# Pairing a minibinder with a bacterial isomerase

An arginine stood out at one end of the binding site, reaching from a target helix to form a salt bridge with the binder while aromatic and aliphatic side chains rested against it. It belonged to 5-carboxymethyl-2-hydroxymuconate Delta-isomerase from Pseudomonas aeruginosa, the target of a 73-residue minibinder. Nothing here was measured; every structure and every effect on binding was predicted.

Target sequence: MPHLVIEATANLRLETSPGELLEQANAALFASGQFGEADIKSRFVTLEAYRQGTAAVERAYLHACLSILDGRDAATRQALGESLCEVLAGAVAGGGEEGVQVSGGEEGVQV

Starting binder: EDFFFLKIKLLKNGRFKFLEVKYREKKDGIPQIDVDIYLAPKEDAKSFYEKFKKELKNNPELEKELKKLMEKQ

In silico complex, binder last:
Amino acid sequence: MPHLVIEATANLRLETSPGELLEQANAALFASGQFGEADIKSRFVTLEAYRQGTAAVERAYLHACLSILDGRDAATRQALGESLCEVLAGAVAGGGEEGVQVSGGEEGVQV
Amino acid sequence: EDFFFLKIKLLKNGRFKFLEVKYREKKDGIPQIDVDIYLAPKEDAKSFYEKFKKELKNNPELEKELKKLMEKQ
């Protein structure tokens, strides 16, 4: 532990190679201070067959699943997710161009 | 799920970059953090607007741009 699997549709253009992305993702996980360096295992899978929804439009997506041992607090889990998301979002083509960003958040909360 | 956040980035070519992060407390005793990144076409603008209408009220500039894209559909 931890194990990271990144799956991306073949039509998703990346700014980096899959190997470079895995290197950056592992570095971010190690920088968290949560894991031993040699314990971080990651892989990248290109999805040659994929489907999002039923509409006749072109879509592309990436899904990353980080499996970790239990026992961490919510702030730590949030920091891990944010760090990983930043690395992955930076690698997806078009990630550096401008535009207005919207951030919406929902925490595990009863509001 | 005890943590969950969303980000939307409108791109100049009319596409969206949609980012979703969530934590699944337990699946088979092993918690998981999921990161989903979608590159959505302009045809998805209406569904994004309806899904995030509440959050968009806090970002009127993006709401305006999304409405323009919806009118071109």

In the starting model, the binder's third strand paired with the target backbone from Ala60 to Ile68. Its second strand lay over the target helix bearing Arg77 and Cys85, and its first strand followed a glycine-rich target loop. Each step made one or more swaps in the incumbent, the best design so far, and swaps were carried forward only when they improved on it.

## The central strand and its neighbours

In step 1, V35L on the third strand was predicted to leave binding about the same. Leucine preserved the backbone hydrogen bond to target Ala64 and the contacts with Leu84, Cys85 and Leu88, and it also leaned against Ala64. Nearby, binder Ile33 lost target Leu80 and binder Ile37 lost target Ala89, so the extra bulk may simply have redistributed the packing.

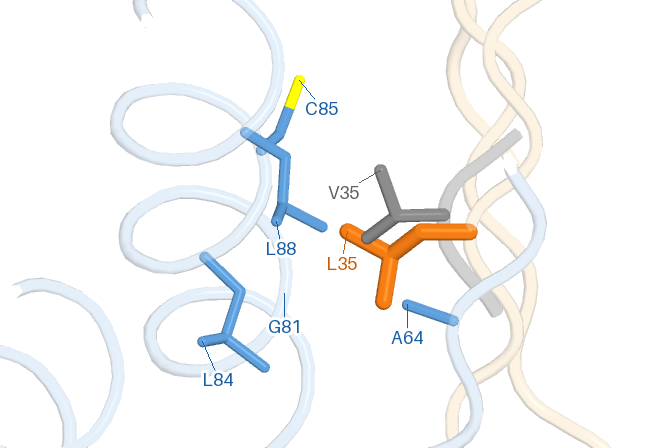
V35L among target Ala64, Leu84, Cys85 and Leu88, with the old side chain gray, the new one orange and target residues blue. Here and below, any dashes link polar atoms that lie close in one sampled model; the description keeps to bonds found in a majority of the models.

Step 2, F4R on the first strand, made no appreciable difference to predicted binding. Phenylalanine had shared a backbone hydrogen bond with target Glu106, whereas arginine only grazed Gly104 to Glu106. The new positive charge formed no salt bridge with that glutamate.

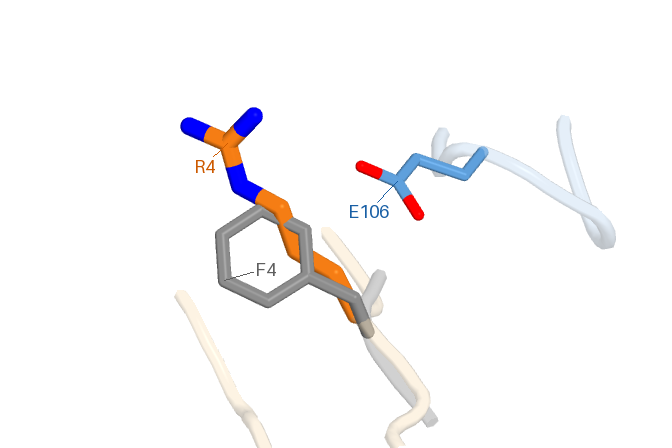
F4R beside target Glu106.

Step 3 combined L10K, V21P and D44E and was predicted to weaken binding greatly. Binder Leu10 had paired with the backbone of target Val100, binder Val21 had covered target Gly81 and Cys85, and Asp44 on the binder's first helix had formed a salt bridge with target Arg59. The variant could not be placed reliably, leaving its contacts unknown. Proline lacks an amide hydrogen and may have disrupted the second strand, but its effect was not isolated.

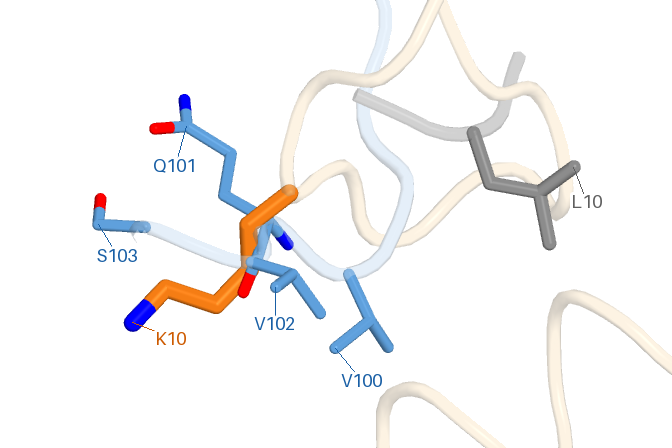
L10K near target Val100 to Ser103, with the variant laid onto the earlier design's pose.

V21Y, Y23Q and I37E, made together in step 4, were predicted to weaken binding. On the second strand, Tyr21 still covered target Gly81 and Cys85, and Gln23 stayed against target Arg77, adding a hydrogen bond. Binder Ile37 had nestled among target Leu62, Leu88, Ala89 and Val92; glutamate kept the backbone bond to Leu62 but packed only with Val92. A carboxylate in this nonpolar pocket was a plausible cost, though the other swaps may have contributed.

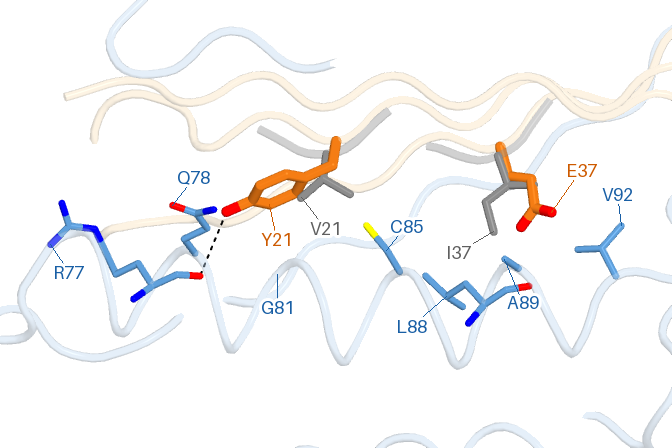
I37E and V21Y along target Gly81, Cys85, Leu88, Ala89 and Val92.

## The first strand and the rim

Predicted binding held steady in step 5 with K9N. Lysine and asparagine both lay against target Gln101, suggesting that this first-strand contact needed neither a long side chain nor a charge.

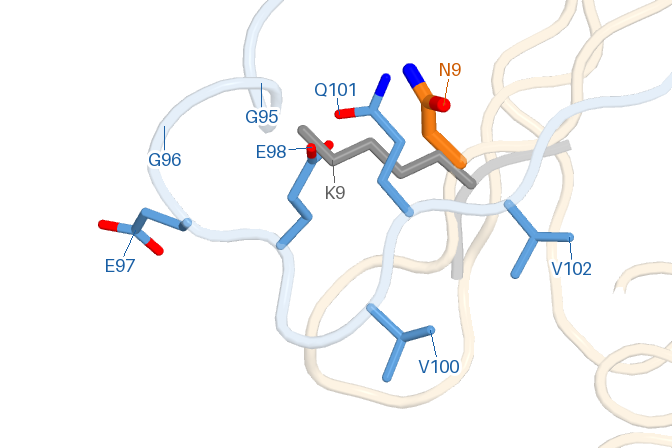
K9N beside the target loop, including Glu97, Glu98 and Gln101.

Step 6 introduced F3Q, again with little predicted effect on binding. The binder's phenylalanine had rested on target Gln78, while glutamine only brushed Ala74, Arg77 and Gln78. The ring apparently gained little from this largely polar end of the helix.

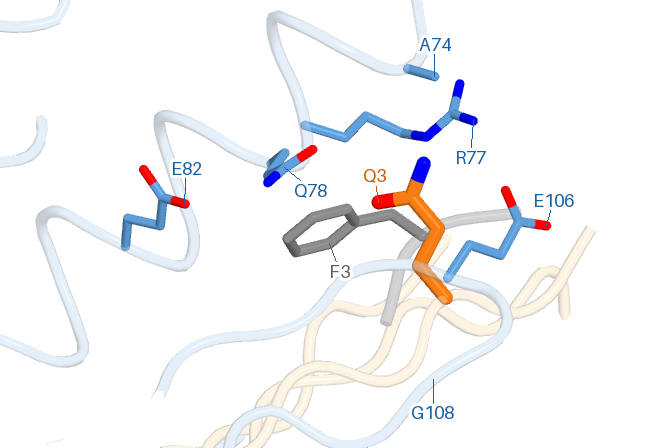
F3Q near target Ala74, Arg77, Gln78 and Glu82.

In step 7, F4K, D36T and Y38I were predicted to leave binding essentially unchanged. Binder Lys4, like arginine before it, lost the backbone bond to target Glu106. On the third strand, Thr36 met target His63 more lightly than aspartate had, and Ile38 kept target Gln52 but gave up Tyr61. These contacts seemed dispensable, and the starting design remained the incumbent.

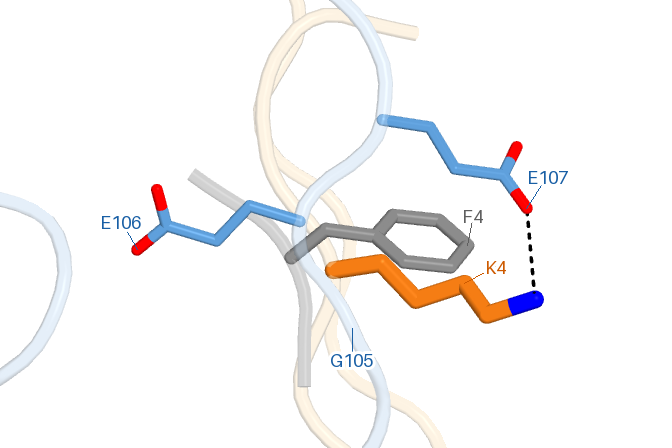
F4K beside target Gly105, Glu106 and Glu107.

## Along the target helix

Step 8, K17L on the second strand, was predicted to strengthen binding. Lysine had donated a hydrogen bond to the backbone of target Ala89; leucine instead settled against Ala93. A nonpolar side chain probably suited this end of the helix because it could cover the surface without stripping water from a charge. Salt bridges also appeared from binder Glu1 to target Arg77 and from binder Arg15 to target Glu97, so the benefit may not have been wholly local. This variant became the incumbent.

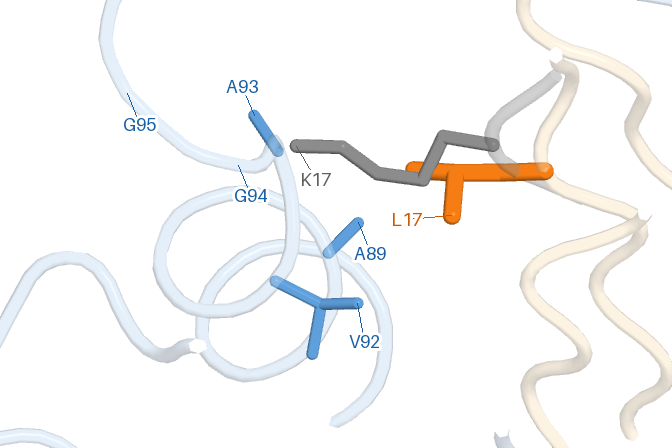
K17L near target Ala89, Val92 and Ala93.

With I33M in step 9, predicted binding stayed level with the new incumbent. Methionine retained the third strand's backbone bond to target Leu66 and its contacts with Leu66, Arg77 and Leu80, and additionally reached Gly81. Either hydrophobic side chain appeared adequate, and isoleucine stayed.

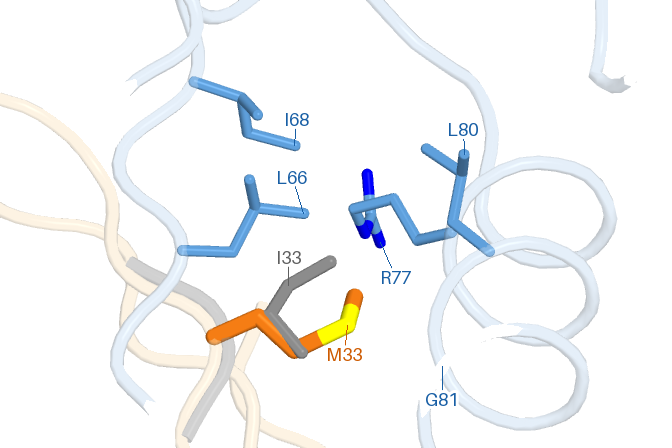
I33M among target Leu66, Ile68, Arg77, Leu80 and Gly81.

Step 10 brought together F4A, V35L and L62V and was predicted neither to strengthen nor to weaken binding. Binder Ala4 skimmed the target loop, as Phe4 now did in the incumbent, and binder Leu35 again added packing with target Ala64. Position 62, on the binder's second helix, moved from target Gly104 to Val100 as the pose shifted. None of these swaps was kept at this step.

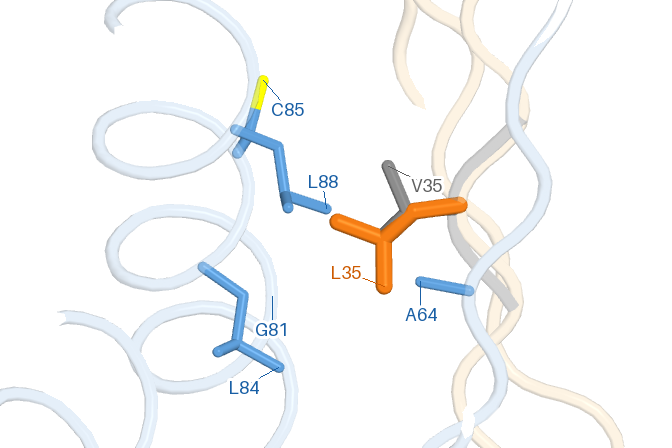
V35L with target Ala64, Gly81, Leu84, Cys85 and Leu88.

The single swap I37R in step 11 was predicted to weaken binding sharply. Arginine kept the backbone bond to target Leu62 and even gained a hydrogen bond to the backbone of Ala89, but it lost isoleucine's contact with Leu88. Binder Leu17 was still present, while binder Val35 came away from target Leu84 and Cys85. Together with the glutamate variant of step 4, this suggested a pocket poorly suited to charge of either sign.

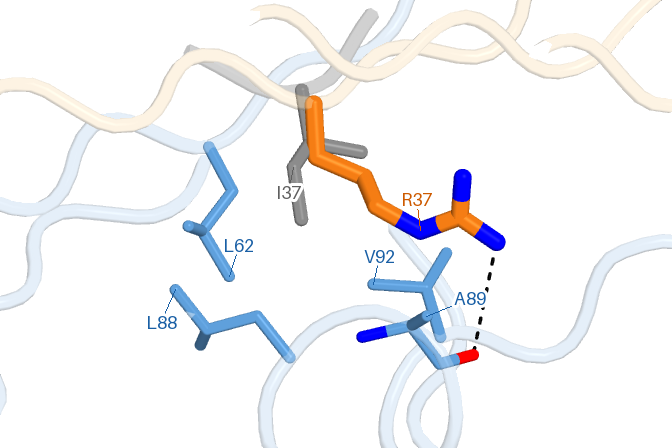
I37R among target Leu62, Leu88, Ala89 and Val92.

## The glycine-rich loop

Step 12, comprising L11D, D44F and E55S, was predicted to weaken binding. Binder Leu11 had lain against target Glu98, but aspartate found no lasting partner, perhaps repelled by the acidic loop. Binder Phe44 could not replace the salt bridge to target Arg59, and position 55 on the same binder helix had no stable target contact before or after. The pose shifted, and the loss could not be assigned to one swap.

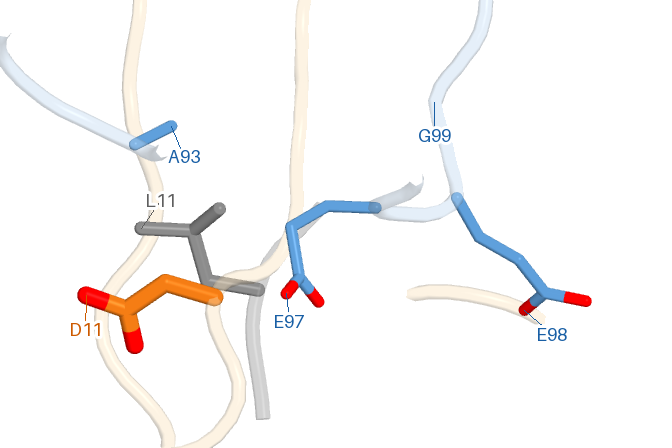
L11D near target Ala93, Glu97, Glu98 and Gly99.

Weaker binding was also predicted for L10Q in step 13. In the incumbent, binder Leu10 only brushed target Gly99 and Gln101, and glutamine touched Glu98 and Gly99 just as lightly. These faint contacts explained little. However, the pose shifted, with binder Lys12 and Arg15 losing their contacts on the loop, so leucine may have helped position the first strand.

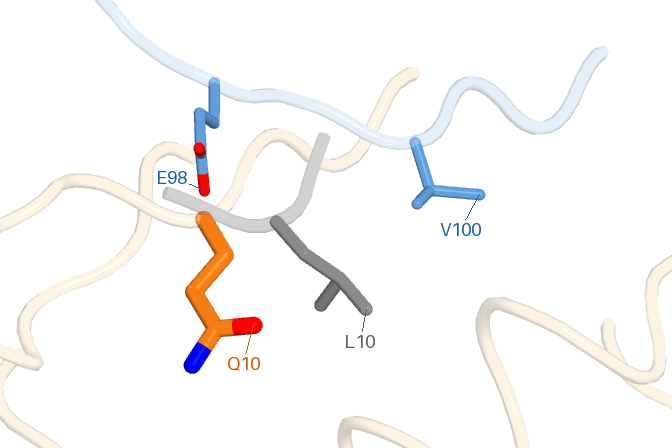
L10Q beside target Glu98 and Val100.

## The paired strands and their flanks

In step 14, D34A, V35L and K42F were predicted to strengthen binding. Binder Ala34 gave up aspartate's hydrogen bond to target His63, which now bonded with binder Asp36 and the backbone of binder Leu35. That leucine added packing with target Ala64 but lost Leu88. Position 42, on the binder's first helix, made no persistent target contact as either residue.

V35L had been neutral alone in the starting design, so the gain may have come from the other swaps or from the combination, possibly through the rearranged bonds around the histidine. All three passed into the new incumbent.

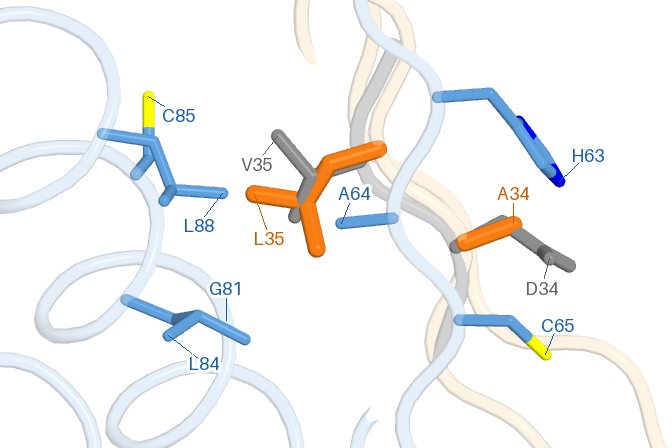
V35L and D34A near target His63, Ala64, Cys65, Leu84 and Cys85.

Step 15, I8D on the first strand, was predicted to weaken binding severely. Isoleucine had made only glancing contact with target Gln101 to Ser103, yet with aspartate the binder adopted a different pose in which this position had no lasting partner. Those light contacts hardly accounted for so large an effect. Isoleucine favors strand structure and aspartate does not, so the swap may have disturbed the binder's own sheet.

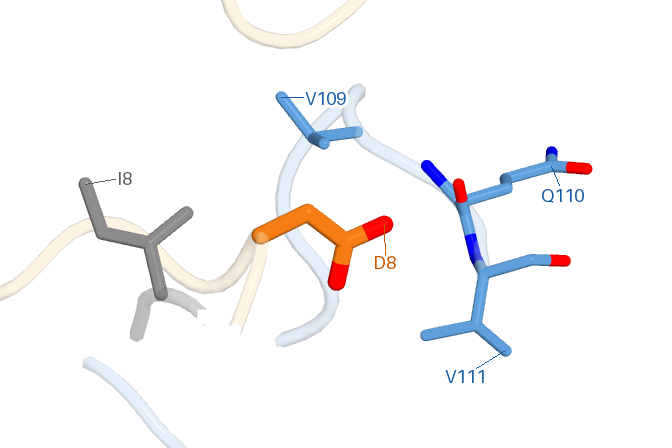
I8D with target Val109, Gln110 and Val111, the old binder laid onto the new pose.

For I30L, L39V and K53I in step 16, the prediction was much weaker binding. In a binder loop, Leu30 lay against target Met1 and Leu69, where isoleucine had only grazed Ser67 and Ile68. On the third strand, Val39 kept target Leu12 and the backbone bond to Ala60 but lost leucine's packing with Ala60. Position 53, on the binder's first helix, still had no stable target contact. The bond from binder Leu35 to target His63 also disappeared. A looser strand pairing was a possible cause, though no single swap could be blamed.

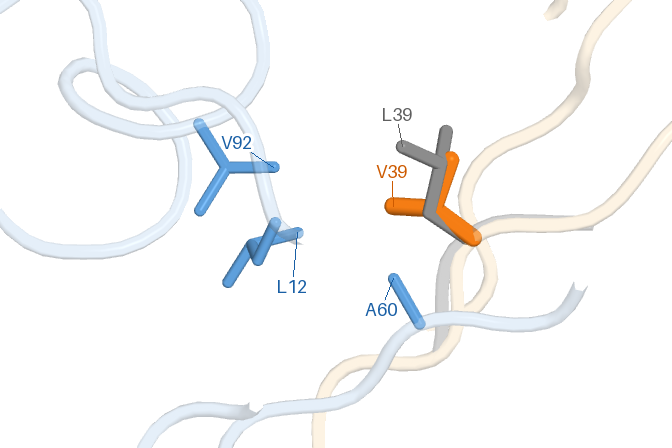
L39V among target Leu12, Ala60 and Val92.

## The whole interface

The best design was the incumbent from step 14, carrying K17L, D34A, V35L and K42F. It was predicted to bind far more strongly than the start, with a confidently modelled interface.

Final binder: EDFFFLKIKLLKNGRFLFLEVKYREKKDGIPQIALDIYLAPFEDAKSFYEKFKKELKNNPELEKELKKLMEKQ

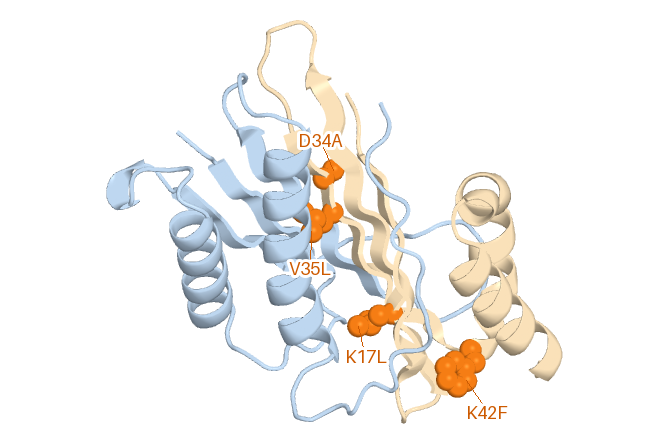
The whole final complex, with the target pale blue, the binder pale orange and side chains that differ from the start as orange spheres.

The predictions favored a binder that paired its backbone with the target strand through positions 31, 33, 35, 37 and 39 and laid nonpolar side chains alongside it. Isoleucine or methionine served at 33, valine or leucine at 35, and isoleucine at 37, while leucine was the safer choice at 39. Binder Leu17, Leu19 and Val21 covered the target helix, with leucine preferred to lysine at 17. Binder Asp36 and Asp44 supplied polar partners for target His63 and Arg59, though their individual worth was not isolated; binder Ala34 and Phe42 were likewise supported only in combination.

Binder positions 3, 4 and 9 tolerated polar swaps. The predictions argued against charge at 37, aspartate at 8 and polar replacements for Leu10, and more tentatively against proline in the second strand or an acid facing the acidic loop. They favored keeping the hydrophobic residues at binder positions 8 and 10, even where these scarcely met the target.